Interviewer: The target is the ribonuclease VapC from an unclassified Candidatus Omnitrophota, possibly just one domain of it: MPAKFLLDSTVLIDHLNGIAGATEWLSKLRPDEALISVITRAEVLVKASEKWEEVSALLDEYECLPIGPDEADMAAALRNRYPIKLPDAFQAALAKSQELVFVTRDTHDFKKIEDLKVQIPYRV

The starting design is a 65-residue minibinder: NKEREKLIRRIERLVEQFIRLLEEYVEAKGDPEKRKEIKIEIKEVQNKIIELVDQLIILAKIENQ

Predicted complex (target, then binder):
């Protein structure tokens, strides 16, 4: 089954912090429906709370996508056109290249990007 | 825990290096030999990040038992 979502670190971190909306939204996903990037996986682990076993189990639920040269070229173009930070440009580029919906609470910088599908999963 | 903090800082530095390599790849447009070398470095650093993240998870499980 093809994946549908690329998850931003904010969604996973909210879940780990006990935000009910994040947990509920994640619980409705099919097993193979969502992916994370190498950057997101590293960020979530670095910001992990004292719940390391929970963090490990959570990260193992999602296939991890590499960020490659094609995404780098696209991210550079996005940064030249939109006022976004470089890490955000890589996430957007990955979502566009893999035809995924980028899921984040913090849509302000991403909504203006042409041909990027962005979803706000819950209100905080 | 100093062991965990050291590994975290190394992961952070590798992520910075990874992002820098991606930038260098973009800047090397028009130099296919340089891009070929940077592709190899991108793959190697990305694999190392994955490896260290896995090590940090293992370390955290041991410390919490």
């Amino acid at each position: 089954m093809p994946a549908k979502f690329l998850l931003d670190s904010t969604v996973l971190i909210d879940h780990l912090n006990g935000i009910a909306g994040a947990t509920e939204w994640l619980s409705k996903l099919r097993p193979d429906e969502a992916l994370i990037s190498v950057i997101t996986r590293a960020e979530v682990l670095v910001k992990a709370s004292e719940k390391w076993e929970e963090v490990s189990a959570l990260l193992d639920e999602y296939e991890c996508l590499p960020i490659g040269p094609d995404e780098a070229d696209m991210a550079a173009a996005l940064r030249n056109r939109y006022p976004i930070k470089l890490p955000d440009a890589f996430q957007a580029a990955l979502a566009k290249s893999q035809e995924l919906v980028f899921v984040t609470r913090d849509t302000h910088d991403f909504k203006k990007i042409e041909d990027l599908k962005v979803q706000i999963p819950y209100r905080v | 825990n100093k062991e965990r903090e050291k590994l975290i800082r190394r992961i952070e530095r590798l992520v910075e290096q990874f992002i820098r390599l991606l930038e260098e790849y973009v800047e090397a447009k028009g130099d296919p030999e340089k891009r070929k070398e940077i592709k190899i470095e991108i793959k190697e650093v990305q694999n190392k990040i994955i490896e260290l993240v896995d090590q940090l998870i293992i370390l955290a499980k041991i410390e919490n038992q």

How does it sit?

Designer: It has two helices and no dependable placement on the target. Every structure and binding outcome here is computed, not measured.

Interviewer: The first step changes the binder's second helix with R35Y, I50H and N64E. What happens?

Designer: With no settled pose, the old residues have no known partners. The variant ranks worse and is also unplaced, so contacts offer no explanation.

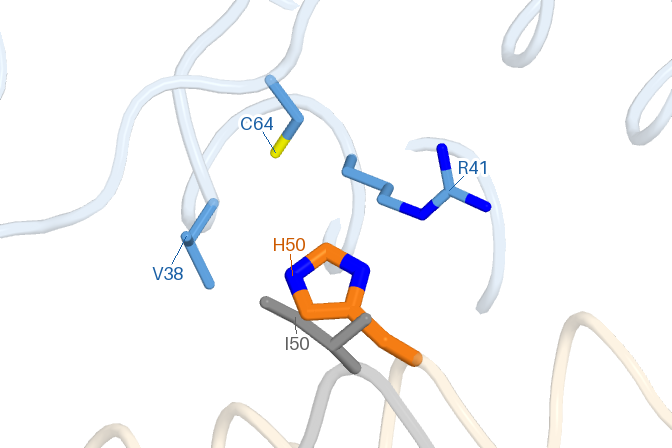
I50H near target Val38, Arg41 and Cys64, with the old side chain gray, the new one orange and target residues blue. Throughout, dashed lines are the polar contacts of just the one model drawn; the discussion ignores those that don't recur across predictions.

Interviewer: What about I8V, I42Y and V53I, which resize three hydrophobic residues?

Designer: Their original contacts are unknown too. Predicted affinity decreases, and the pose stays uncertain.

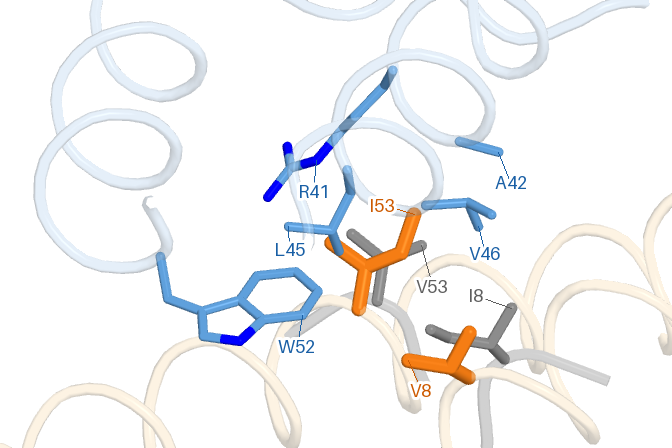
V53I and I8V with target Arg41, Ala42, Leu45, Val46 and Trp52.

Interviewer: And E12V, L22V and Y25N, all in the first helix?

Designer: Together they underperform in silico. No reliable structure shows whether losing charge or bulk matters.

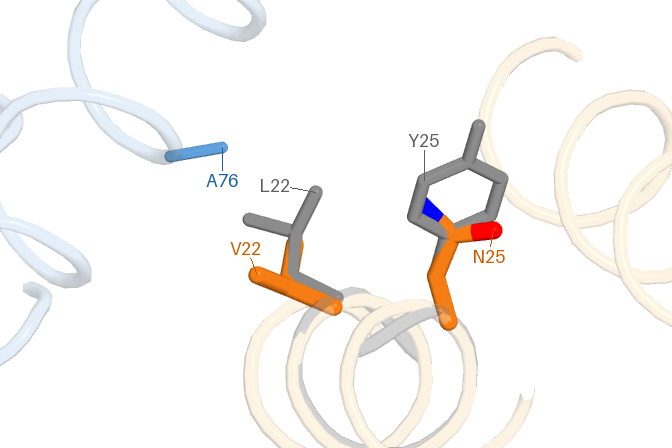
L22V and Y25N near target Ala76, with the old binder laid onto the new pose.

Interviewer: Suppose V26H and V53R make two valines polar, while K39A removes a charge?

Designer: The modelled interaction gets weaker, with the binder's position still unresolved.

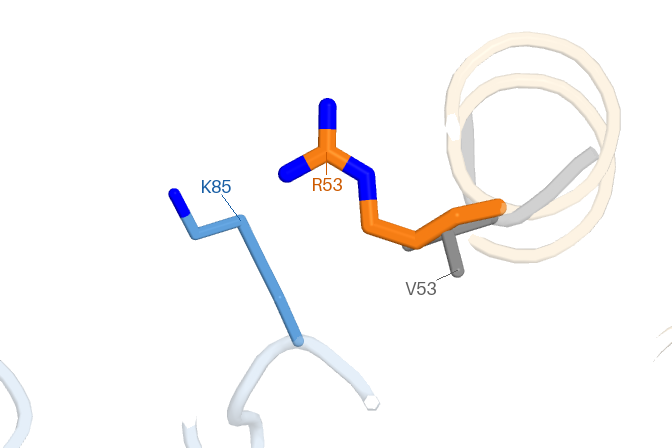
V53R near target Lys85, with the old binder overlaid on the new pose.

Interviewer: How do E12G, E23N and R35Y fare?

Designer: This variant, with three fewer charged side chains, ranks worse. Glycine tends to loosen helices, but without a pose that is only a guess.

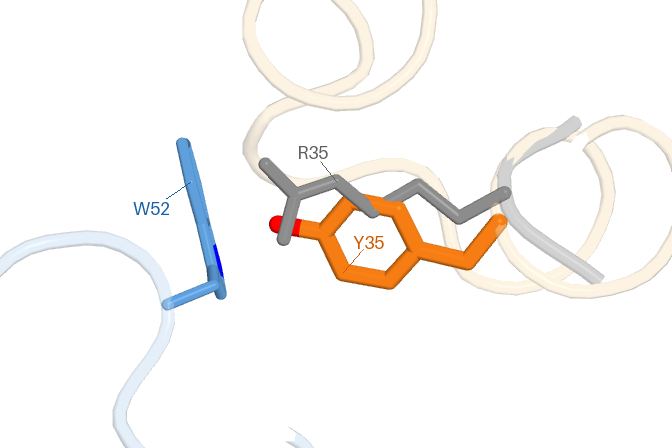
R35Y near target Trp52, with the old binder superimposed on the new pose.

Interviewer: Y25F drops a hydroxyl, Q46I an amide and D54T a charge. The result?

Designer: It is expected to be a weaker binder, and no trustworthy contacts emerge.

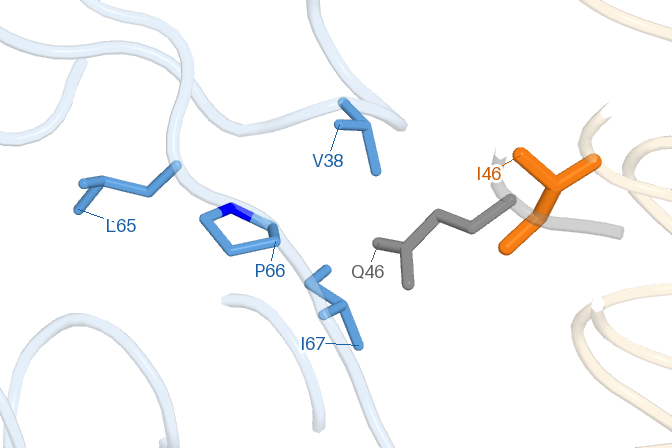
Q46I with target Val38, Leu65, Pro66 and Ile67.

Interviewer: And Q46V alone?

Designer: Binder Gln46 has no established partner, and predicted affinity decreases with valine. A small hydrophobic side chain here does not settle the pose.

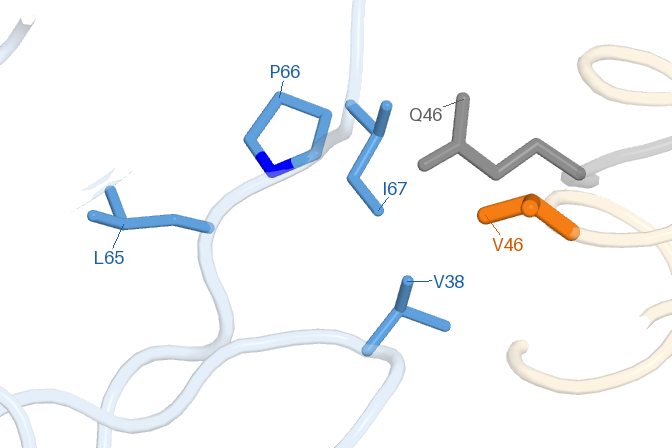
Q46V beside target Val38, Leu65, Pro66 and Ile67.

Interviewer: What does N64V do near the binder's C terminus?

Designer: Replacing that polar residue underperforms in silico. Neither version docks convincingly, so the cause is unclear.

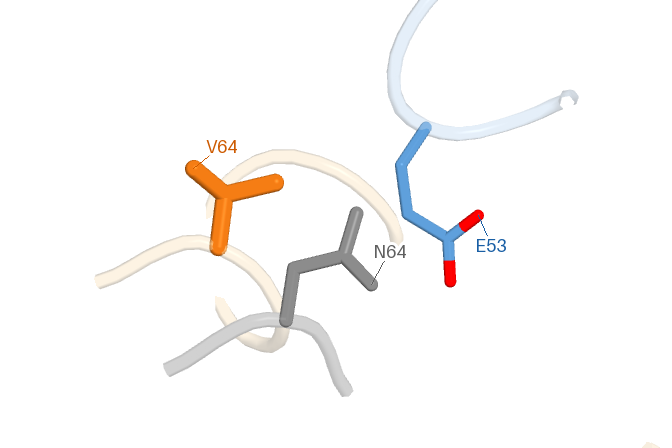
N64V near target Glu53, with the old binder laid onto the new pose.

Interviewer: Then R35Q, K61Q and N64S?

Designer: These take two positive charges from the second helix and shorten an amide side chain to serine. The variant ranks worse and remains unplaced.

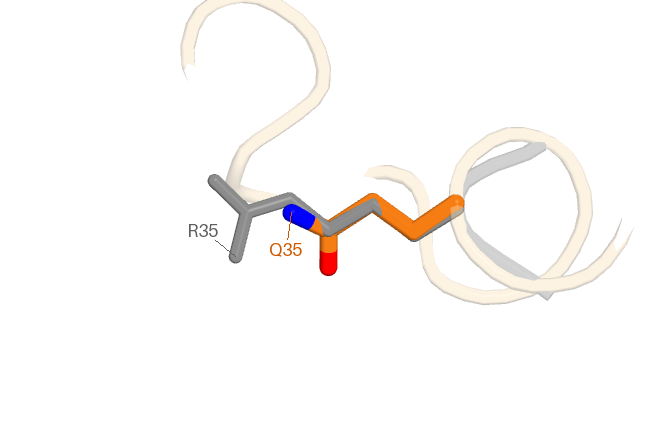
R35Q, with the old binder overlaid on the new pose and no target residue close enough to draw.

Interviewer: What follows from L22A, R35Y and L56K?

Designer: The modelled interaction gets weaker. Losing two leucines could cost hydrophobic packing, though there is no firm pose to check.

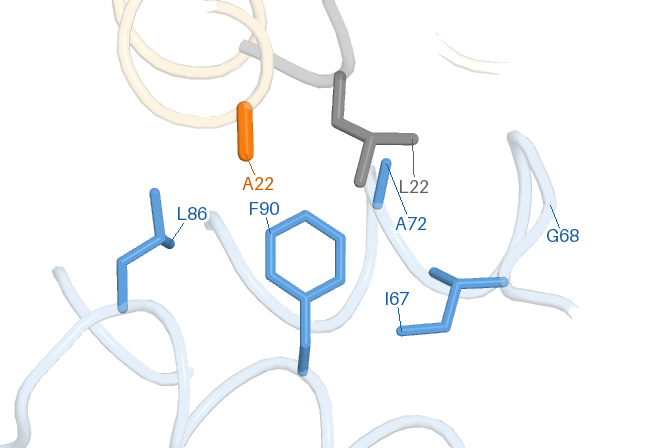
L22A with target Ile67, Gly68, Ala72, Leu86 and Phe90.

Interviewer: And the single change I57Q?

Designer: Binder Ile57 has no known contact, and predicted affinity decreases with polar glutamine. The placement stays too uncertain to say why.

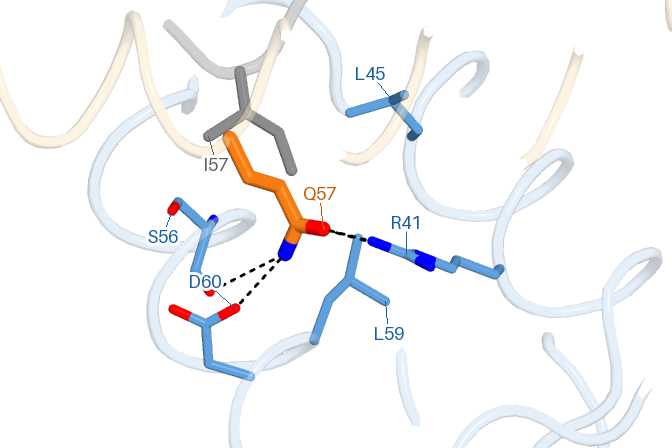
I57Q with target Arg41, Leu45, Ser56, Leu59 and Asp60.

Interviewer: I19F, L22V and E23Y add two aromatic rings to the first helix and trim a leucine. How does that go?

Designer: It ranks worse, again without a dependable pose. The parent sequence is still the starting design.

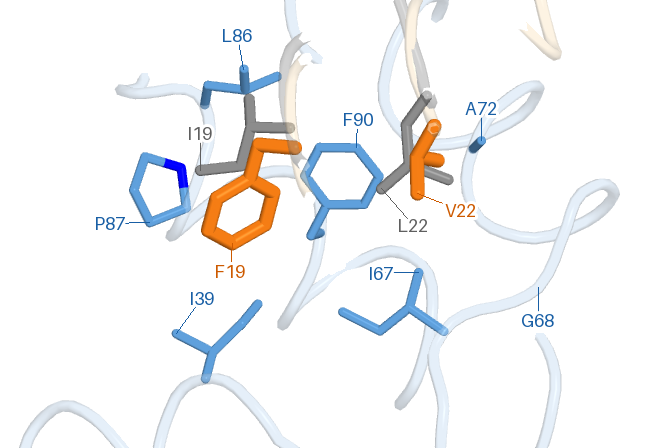
I19F and L22V with target Ile39, Ile67, Ala72, Leu86 and Phe90.

Interviewer: What about E23Q, V26A and N47D?

Designer: The old residues again have no assignable contacts. Predicted affinity increases sharply, and this becomes the parent sequence.

There is now a credible pose. On the first helix, binder Gln23 rests against target Leu86, while Ala26 grazes target Ala72, Asp73 and Ala76. Binder Asp47, on the second helix, makes no lasting contact. Neutral glutamine may suit a leucine neighbour better than glutamate does, and alanine may let the helix approach more closely. The changes arrive together, so none can take the credit alone.

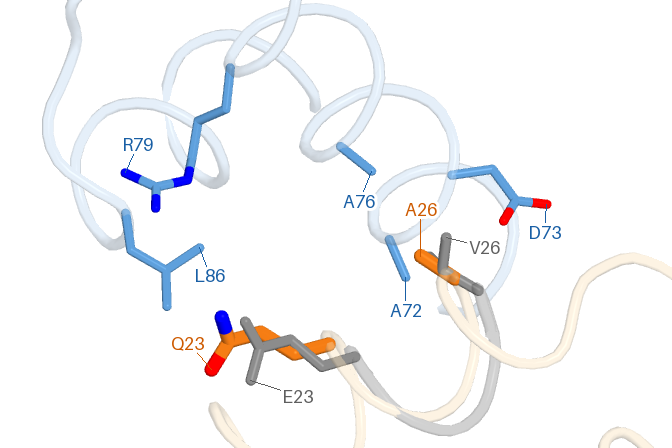
V26A and E23Q with target Ala72, Asp73, Ala76, Arg79 and Leu86.

Interviewer: What does V53T do on that background?

Designer: Binder Val53, in the second helix, lies against target Arg41, Ala42 and Leu45. Threonine outperforms it in silico and is carried forward.

Thr53 keeps the Ala42 and Leu45 contacts and adds a hydrogen bond to Arg41, although binder Lys61 loses touch with target Ser56. Threonine has nearly valine's shape, so it probably fills the same space while giving the arginine a polar partner.

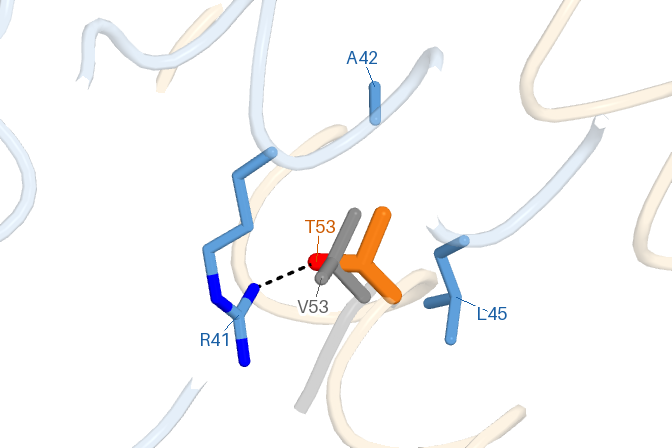
V53T with target Arg41, Ala42 and Leu45.

Interviewer: And T53I at the same position?

Designer: It replaces the threonine bonded to target Arg41 and nestled against Ala42 and Leu45. The modelled interaction gets much weaker, so threonine stays.

Ile53 touches all three but cannot form the hydrogen bond. Elsewhere, binder Ile11 loses target Val46, Phe18 loses Ile39, and Ile57 loses Leu45. The extra bulk may push the binder off its seat, on top of the missing bond.

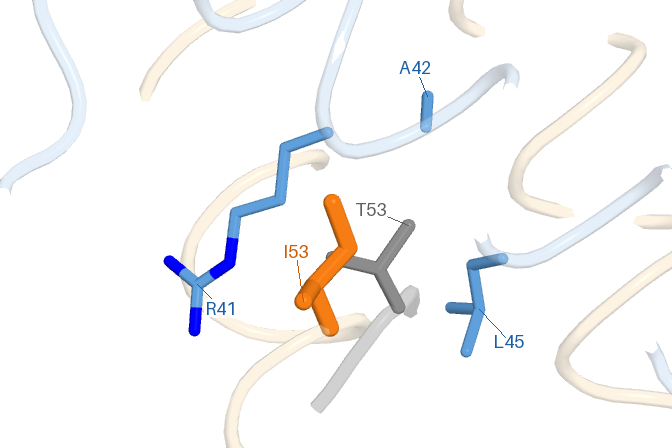
T53I with target Arg41, Ala42 and Leu45.

Interviewer: How about P32G, K39A and Q46N?

Designer: Binder Pro32, at the start of the second helix, has no steady partner, and Lys39 leans on target Pro69. Gln46 touches target Val38 and Pro66 and hydrogen-bonds to the backbone of Ile67, in a loop. The variant is expected to be a stronger binder and becomes the parent sequence.

Gly32 stays out of contact, and Ala39 only brushes Pro69. Asn46 gives up Val38 but keeps Pro66 and the backbone bond. Binder Phe18 gains target Val38, Tyr25 gains Ala72 and Ile50 gains Cys64, while Ile19 loses Ile39. Shorter side chains may let the helices settle closer, but the step does not separate their effects.

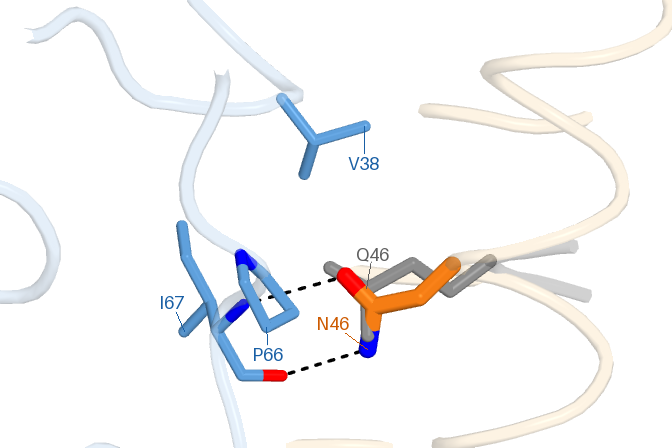
Q46N with target Val38, Pro66 and Ile67.

Interviewer: What happens with E12K, R35F and A60V?

Designer: Binder Glu12 sits against target Val46, Arg35 forms a salt bridge with target Asp73, and Ala60 meets target Trp52. Predicted affinity decreases steeply, so the changes are dropped.

The pose becomes uncertain again. Phenylalanine cannot make the salt bridge, valine may crowd the tryptophan, and lysine reverses a charge. Any of these could contribute.

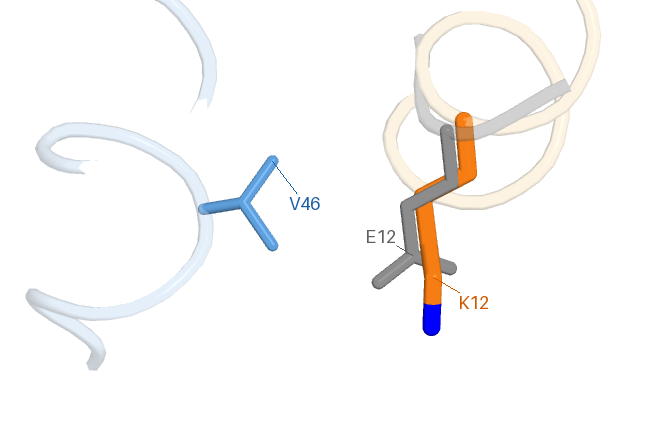
E12K near target Val46, with the variant laid onto the earlier design's pose.

Interviewer: And I57R?

Designer: Binder Ile57, late in the second helix, packs against target Leu45 and Ser56. With arginine the design ranks far worse, and the parent sequence is retained.

Arg57 keeps both contacts, hydrogen-bonds to Ser56 and forms a salt bridge with target Asp60. However, it also approaches the positively charged target Arg41, and binder Glu12 loses target Val46. Repulsion may outweigh the new bonds. Glutamine also underperforms here, albeit without a reliable pose, which hints that the position prefers a hydrophobic side chain.

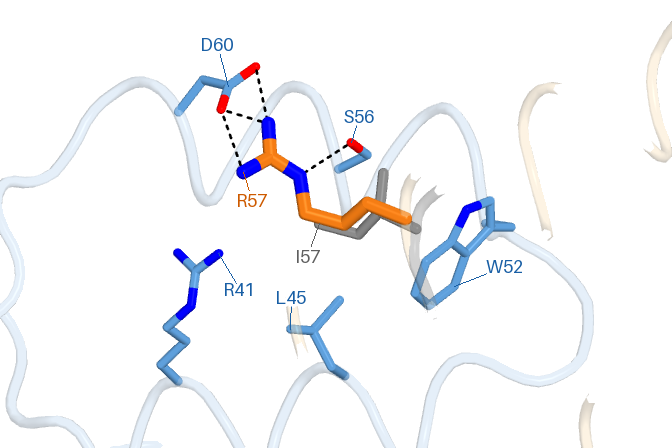
I57R with target Arg41, Leu45, Trp52, Ser56 and Asp60.

Interviewer: Which design is best overall?

Designer: The one carrying E23Q, V26A, P32G, K39A, Q46N, N47D and V53T. It ranks far better than the start and has a confidently predicted interface: NKEREKLIRRIERLVEQFIRLLQEYAEAKGDGEKRKEIAIEIKEVNDKIIELTDQLIILAKIENQ

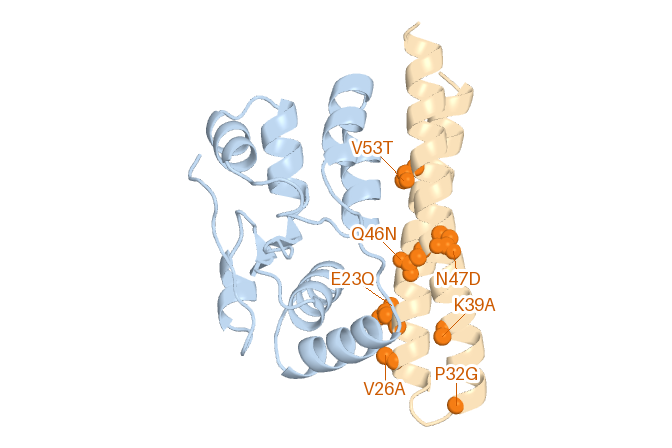
The final complex, with the target pale blue, the binder pale orange and side chains that differ from the start as orange spheres.

Interviewer: So what does this target want from a binder?

Designer: The predictions favor a broad hydrophobic face with a few well-placed polar groups. On the first helix, binder Ile8 and Ile11 cover target Val46, while Phe18, Ile19 and Leu22 share the patch formed by target Val38, Ile39, Ile67, Leu86 and Phe90. Binder Tyr25 lies over target Pro69 and Ala72. On the second helix, binder Ile49 and Ile50 meet target Val38, Leu56 and Ile57 meet Leu45, and Ala60 meets Trp52.

For polar contacts, the models favor a small hydrogen-bonding side chain at binder position 53, with Thr53 and Asp54 both engaging target Arg41. The best design also has an amide at 46 for the target's Ile67 backbone and Arg35 opposite target Asp73. Neutral Gln23 and small residues at 26 and 39 are favored only as parts of combined changes.

The predictions argue against a larger hydrophobic residue at 53, a positive charge at 57 beside target Arg41, and changing positions 12, 35 and 60 together to lysine, phenylalanine and valine.